# Fitting a nanobody to a Vibrio ester cyclase

Our target is an ester cyclase from Vibrio, or possibly one domain of it. The site spans helices, strands and loops, and mixes charged side chains with aromatic and aliphatic ones.

Here is the target: MSVEEVVRGFIEQVRSGKNPDLVSKYLAPVVVAHQIVSGVSEAIERTPENYREHVEEFLEAYGHFELSIEEFLVQGQKVYVRWRQDGHHEGVIYGYEPTGLELSTVGSAVYRVSENQIVDSTRESRFTKAVGSQP

And here is our starting binder, a nanobody: QVQLQESGGGLVQPGGSLRLSCAASGSTFIFSAMGWYRQDPGKGRELVALIYKSGSANYAGSVKGRFTISRDNAKNTVYLEMSSLKPEDTAVYYCNARRYYGDNEREDFWGQGTQVTVSS

The two are predicted to dock like this:
Amino acid sequence: MSVEEVVRGFIEQVRSGKNPDLVSKYLAPVVVAHQIVSGVSEAIERTPENYREHVEEFLEAYGHFELSIEEFLVQGQKVYVRWRQDGHHEGVIYGYEPTGLELSTVGSAVYRVSENQIVDSTRESRFTKAVGSQP
Amino acid sequence: QVQLQESGGGLVQPGGSLRLSCAASGSTFIFSAMGWYRQDPGKGRELVALIYKSGSANYAGSVKGRFTISRDNAKNTVYLEMSSLKPEDTAVYYCNARRYYGDNEREDFWGQGTQVTVSS
Repeated sequence: MSVEEVVRGFIEQVRSGKNPDLVSKYLAPVVVAHQIVSGVSEAIERTPENYREHVEEFLEAYGHFELSIEEFLVQGQKVYVRWRQDGHHEGVIYGYEPTGLELSTVGSAVYRVSENQIVDSTRESRFTKAVGSQP
Repeated sequence: QVQLQESGGGLVQPGGSLRLSCAASGSTFIFSAMGWYRQDPGKGRELVALIYKSGSANYAGSVKGRFTISRDNAKNTVYLEMSSLKPEDTAVYYCNARRYYGDNEREDFWGQGTQVTVSS
């Protein structure tokens, strides 16, 4: 698989919630995930299993959602992706009971690929208010 | 409302052991991850260990092989077994629980902290 095919497959099959069980195809056994909290970077190790679990939590919160790739840029082993996620308020989010209304988020990430698998990521996401919905 | 209650801190000699516990109350859900941070006076908080719902764990390099994190999902409780304690492990240890709503969208809950002191 090319670097593009690895990251596109991961987004379309796993991050999308469509086939989370395929996570081990696209993620290395240990992935360094960089989190940015209040301007402070924190790196943690993720596994295919804990990432699959993460996607299942998204499905609980938003129901089945549509994930649209809005930007996809490849340079060497790195891929920048920006996406929009369109779902519904199906679970408790930040303490707010589900409303069933449309709820959109936007996100972006840089992935690094080695030996046909993602080994590193840096990610950012934000809520985007849809008409008539909020937490 | 979610509340985290730590216990098990104290004074111990170098080479000794302690077991920290943290129980969550006021939650109707199982947290995505639970863990422990520690803080020395005048420094920021440092992640010590984090455990996901599945049991997958992540450790700071300075504690690997000496500390073991575990959780009981039914009780919404996390534990930290600390062994071979060193003076540099002296810190306030804070329980953290978190729930994810996106790749960087998360809600954090914190305990009040428990003091661990390692000195002869």

Numbering runs sequentially along each chain, not by an antibody scheme. The nanobody's CDR1 and CDR2 loops meet the target between Glu45 and Glu57, while CDR3 reaches toward target Arg15, Tyr94 and the strand from Arg123 to Phe127. Every structure and every shift in binding here is computed, not measured.

## Tyr52Phe and Asn104Gly

Computationally, the binder carrying Tyr52Phe and Asn104Gly binds better than the starting design. In CDR2, Tyr52 rests against target Asn50; without the hydroxyl, the ring also meets Ile44 and Arg46. In CDR3, glycine gives up Asn104's hydrogen bonds to target Arg123 and Ser125, while binder Arg98 gains a salt bridge to target Glu42. We cannot divide the credit, and both replacements go forward.

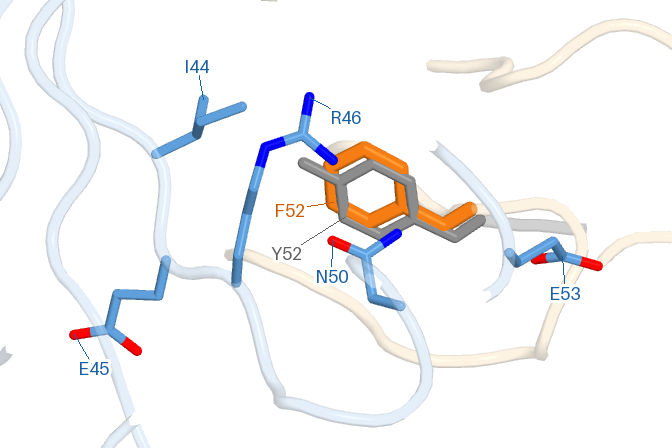
Tyr52Phe, with the old side chain gray, the new one orange, and target residues including Ile44, Arg46 and Asn50 blue. In every panel, a dashed line is a polar contact in that particular model; the text follows the consensus of the predictions, so the two can differ.

## Phe52Asn and Arg106Ser

With Phe52Asn and Arg106Ser, predicted engagement of the target falls sharply. Beforehand, Phe52 lies against target Ile44, Arg46 and Asn50, and Arg106's backbone hydrogen-bonds to target Tyr94. The variant cannot be placed reliably, so the missing ring is only a suspect. We keep neither replacement.

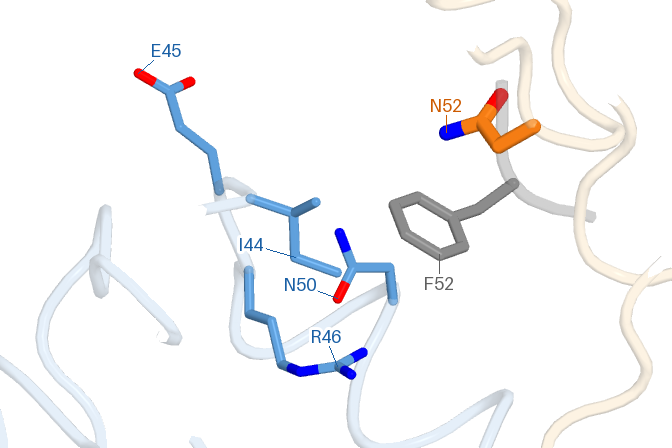
Phe52Asn beside target Ile44, Glu45, Arg46 and Asn50.

## Asp103Trp

In the Asp103Trp variant, the binder's modelled hold is weaker. Asp103, in CDR3, forms a salt bridge with target Arg15 and a hydrogen bond with Tyr51. Tryptophan instead meets target Tyr62, Gln85 and Thr105, and binder Tyr101 loses its backbone hydrogen bond to Tyr62. Extra surface apparently cannot repay the lost charge pair, so aspartate stays.

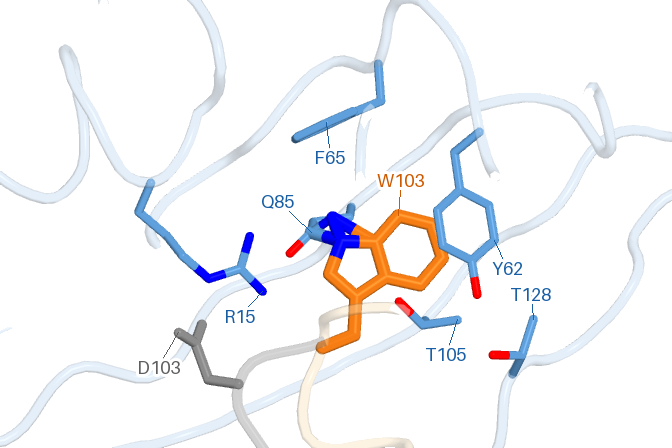
Asp103Trp near target Arg15, Tyr62, Gln85 and Thr105, with the old binder laid onto the new pose.

## Tyr100Gln and Arg106Phe

We would expect the variant with Tyr100Gln and Arg106Phe to bind more weakly than the best design so far. Glutamine still touches target His54, as tyrosine does. Phe106 leans on target Val37, but the backbone hydrogen bond to Tyr94 is gone. Losing either the ring or the arginine could be responsible, and we drop both replacements.

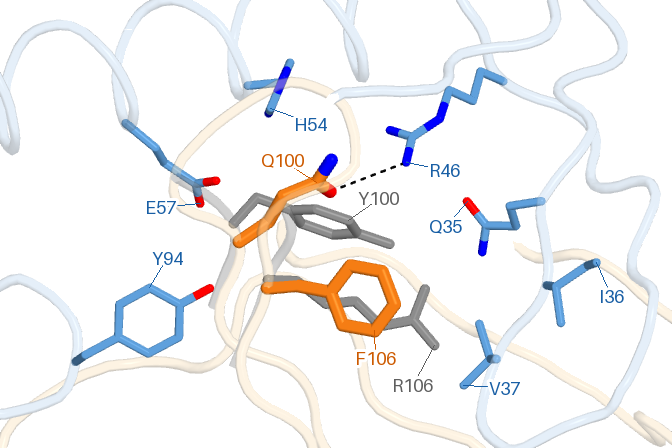
Tyr100Gln and Arg106Phe with target Val37, His54 and Tyr94.

## Tyr100Trp

Next comes Tyr100Trp, and the predicted verdict is neutral. The larger ring keeps the contact with target His54 and adds Ile44, while binder Ser56 gains a hydrogen bond to target Asn50. Another aromatic seems to fit here, but the added contacts bring no clear benefit. Tyrosine stays.

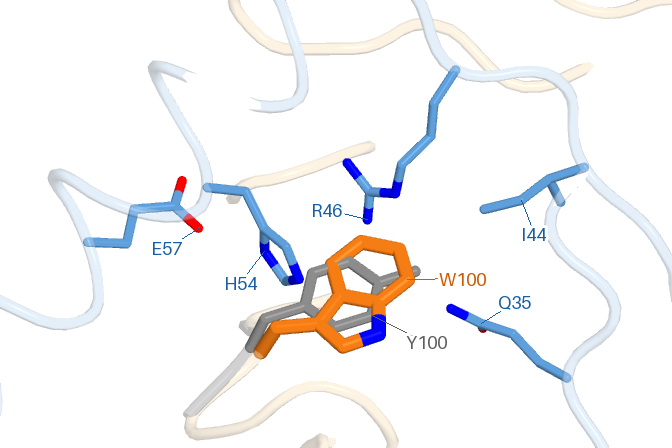
Tyr100Trp alongside target Ile44 and His54.

## Asn58Met and Tyr101Ser

Looking at Asn58Met with Tyr101Ser, the computed verdict is strongly unfavorable. Asn58, in CDR2, hydrogen-bonds to the backbone of target Glu45. Tyr101 lies across target Ile93 and Tyr94 and bonds to the latter's backbone. Methionine lacks the amide and serine the reach, but with no trustworthy structure of this variant, either explanation is an inference. Neither replacement survives.

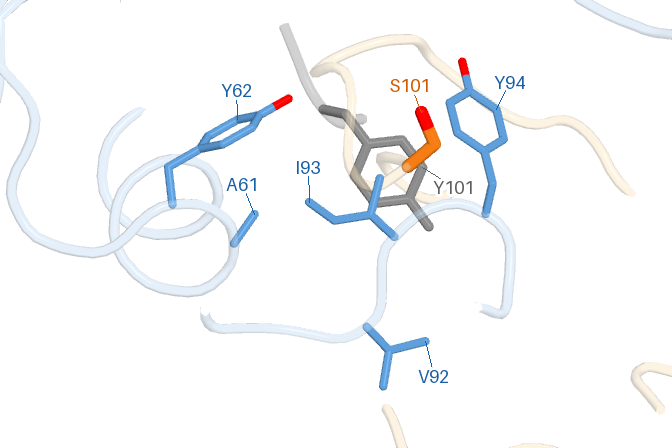
Tyr101Ser near target Tyr62, Ile93 and Tyr94, with the variant laid onto the earlier design's pose.

## Glu105Leu

Computationally, the binder carrying Glu105Leu compares favorably with the best design so far. Glu105 only grazes target Tyr94, whereas leucine settles against Ser125, Arg126 and Phe127. Nearby, binder Asp103 loses its bond to target Tyr51 but gains contact with Trp83 and a backbone-to-backbone hydrogen bond with Ser125. A nonpolar side chain probably seats CDR3 better along this strand. We carry leucine forward.

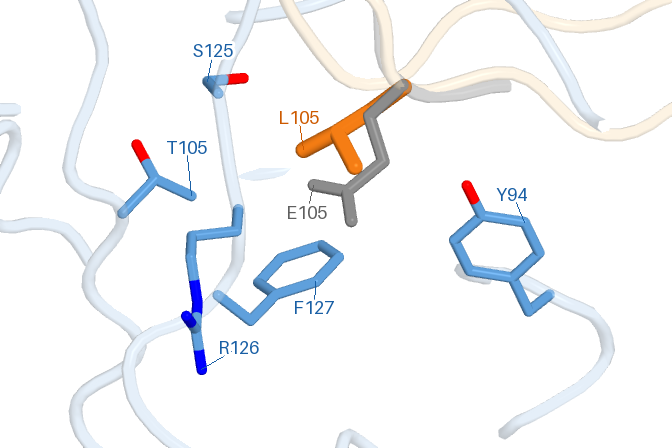
Glu105Leu with target Tyr94, Ser125, Arg126 and Phe127.

## Ser32Val and Gly102Arg

With Ser32Val and Gly102Arg, modelled engagement drops steeply. In CDR1, valine touches target Glu57 but cannot make serine's hydrogen bond to it. In CDR3, arginine reaches target Thr105, where glycine makes little contact at all. The binder shifts, losing Lys53's salt bridge to target Glu57 and backbone bonds to target Tyr62 and Ser125. Either replacement might drive that movement, and both are discarded.

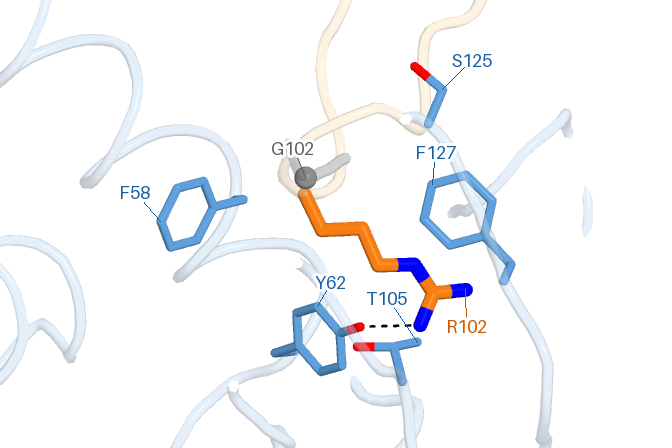
Gly102Arg among target Phe58, Tyr62, Thr105 and Ser125.

## Phe52Asp

In the Phe52Asp variant, the predicted hold is weaker. The ring's contacts with target Arg46 and Asn50 give way to a hydrogen bond to Asn50, while binder Ser56 loses its own bond to that residue. Aspartate also puts negative charge near target Glu53. Lost packing and repulsion plausibly both contribute, so we keep phenylalanine.

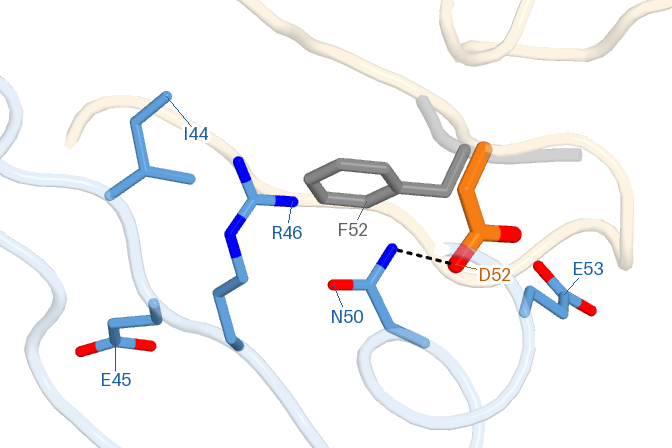
Phe52Asp next to target Arg46, Asn50 and Glu53.

## Ser32Asn and Glu107Gly

We would expect the variant with Ser32Asn and Glu107Gly to bind far more weakly. In the best design so far, Ser32 hydrogen-bonds to target Glu57 and Glu107 rests on target Tyr94. Asparagine may be too long, and glycine may loosen CDR3, but no dependable arrangement emerges to tell us. We set both aside.

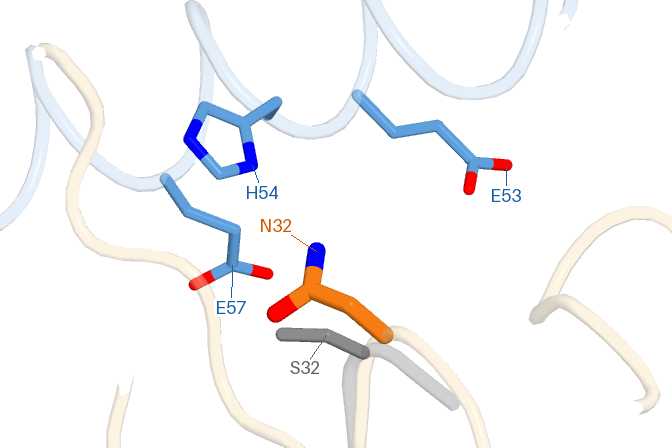
Ser32Asn with target Glu53, His54 and Glu57.

## Phe52Val and Ser56Arg

Now take Phe52Val with Ser56Arg: the predicted verdict is a heavy loss. Both original CDR2 residues meet target Asn50, Phe52 through its ring and Ser56 through a hydrogen bond. Shrinking one while enlarging the other could spoil that fit, though the variant's position is too uncertain to read contacts from. Neither goes forward.

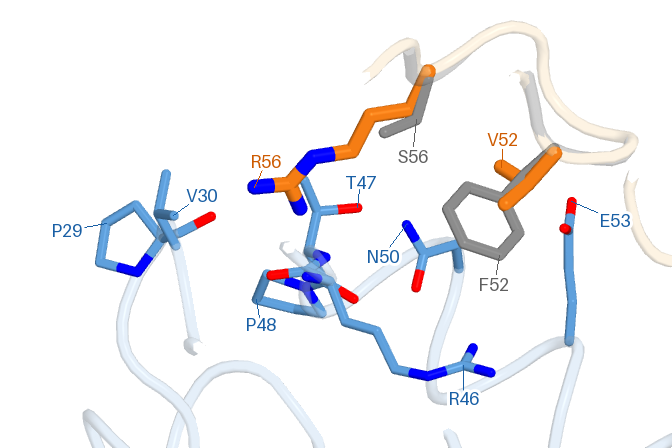
Phe52Val and Ser56Arg near target Arg46, Thr47 and Asn50, with the variant laid onto the earlier design's pose.

## Ser56Asp and Asp103Glu

Looking at Ser56Asp with Asp103Glu, the computed verdict is favorable. Asp56 keeps serine's hydrogen bond to target Asn50 and adds one to Thr47. Glu103 preserves the salt bridge to target Arg15 and the backbone bonds to Ser125; it loses the salt bridge to Arg123 but now touches Glu124. Either replacement may supply the gain, and both join the best design so far.

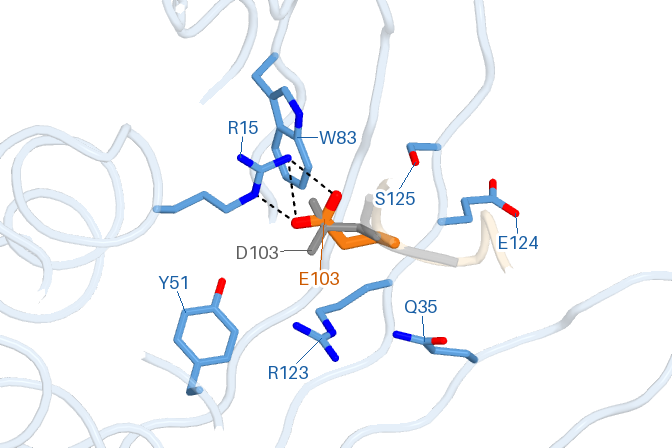
Asp103Glu amid target Arg15, Trp83, Arg123, Glu124 and Ser125.

## Glu103Gln

Computationally, the binder carrying Glu103Gln binds less well. Glutamine has nearly the same shape but no charge. The salt bridge to target Arg15 becomes a hydrogen bond, and the residue leaves Ser125 for Gln85 and Thr105. Binder Leu105 also comes away from target Ser125 and Phe127. The charge seems to anchor this part of CDR3, so glutamate stays.

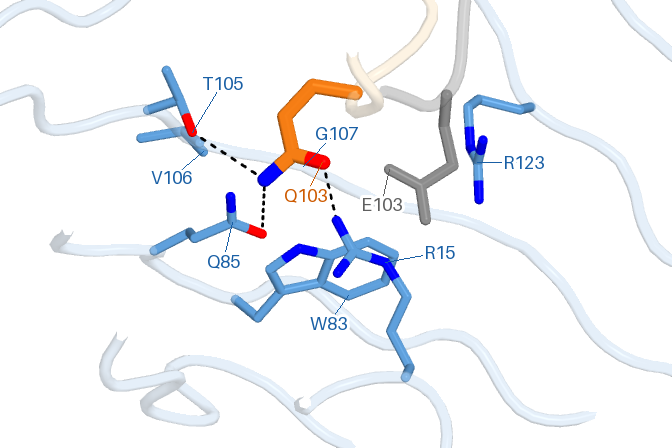
Glu103Gln with target Arg15, Trp83, Gln85 and Thr105.

## Gly102Ile

With Gly102Ile, predicted engagement wanes. Glycine only brushes target Phe58 and Ser125, while isoleucine presses against Arg15, Phe58, Tyr62, Gln85 and Thr105. Yet backbone hydrogen bonds disappear between binder Ser54 and target Glu53, and between binder Tyr101 and target Tyr62. Bulk here may disturb the fit elsewhere, which would also suit the earlier arginine result. We retain glycine.

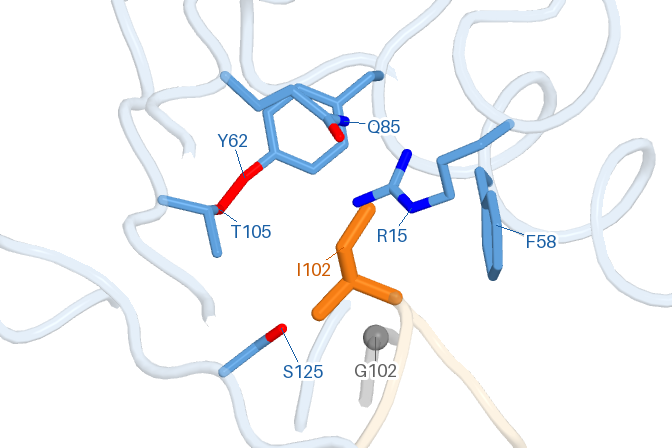
Gly102Ile among target Arg15, Phe58, Tyr62, Gln85 and Thr105.

## Phe52Ser

In the Phe52Ser variant, the modelled hold is much weaker. Phenylalanine covers target Ile44, Arg46 and Asn50; with serine, the binder finds no convincing placement. This lone replacement suggests that the ring matters greatly, and aspartate's hydrogen bond may have softened the same loss earlier. Phenylalanine remains.

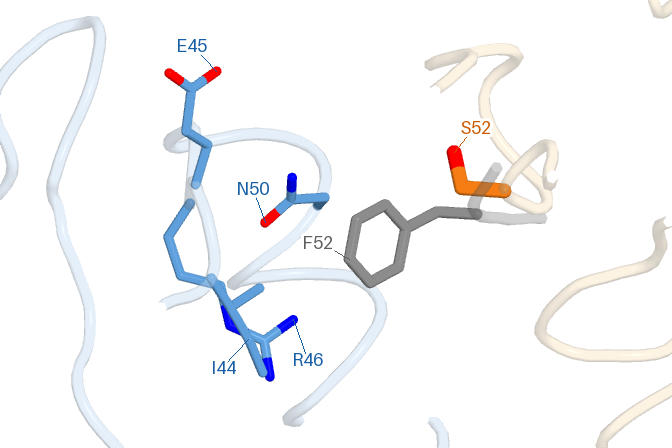
Phe52Ser beside target Ile44, Glu45, Arg46 and Asn50.

## Gly104Lys

We would expect the Gly104Lys variant to bind far more weakly. Glycine skims target Gln35, Ile36 and Val37. Lysine instead lies against target Ser125, and binder Glu103 loses its backbone bonds to that residue, despite gaining a salt bridge to target Arg123. A long side chain probably disrupts the loop's pairing with the strand, so we keep glycine.

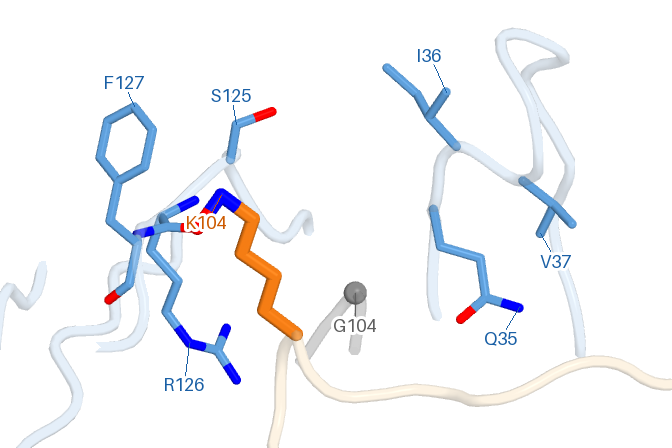
Gly104Lys with target Gln35, Ile36, Val37 and Ser125.

## What this target wants from a binder

The best design overall carries Tyr52Phe, Ser56Asp, Asp103Glu, Asn104Gly and Glu105Leu. It is predicted to bind far better than the start, with a confidently modelled interface.

Here is its sequence: QVQLQESGGGLVQPGGSLRLSCAASGSTFIFSAMGWYRQDPGKGRELVALIFKSGDANYAGSVKGRFTISRDNAKNTVYLEMSSLKPEDTAVYYCNARRYYGEGLREDFWGQGTQVTVSS

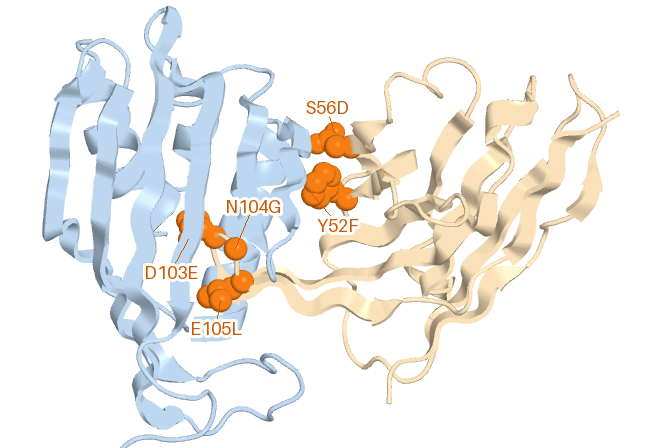
The whole final complex, with the target pale blue, the binder pale orange, and side chains that differ from the start as orange spheres.

In CDR2, the predictions favor an aromatic ring at binder position 52, against target Ile44, Arg46 and Asn50. In CDR3, they favor an acid at 103, paired with target Arg15, and a nonpolar side chain such as leucine at 105, against target Ser125 to Phe127. Glycine is the preferred residue of those tried at 102 and 104, and position 100 accepts tyrosine or tryptophan.

Binder Asp56 looks useful as a hydrogen-bond acceptor, although its benefit, like that of Gly104 over asparagine, is never isolated. Binder Ser32, Asn58, Tyr101, Arg106 and Glu107 seem worth keeping, on the evidence of paired replacements alone.

The predictions warn against small residues at 52, removing the charge at 103, and bulk at 102 or 104. On this target, they repeatedly disfavor new side-chain contacts that come at the expense of CDR3's backbone hydrogen bonds.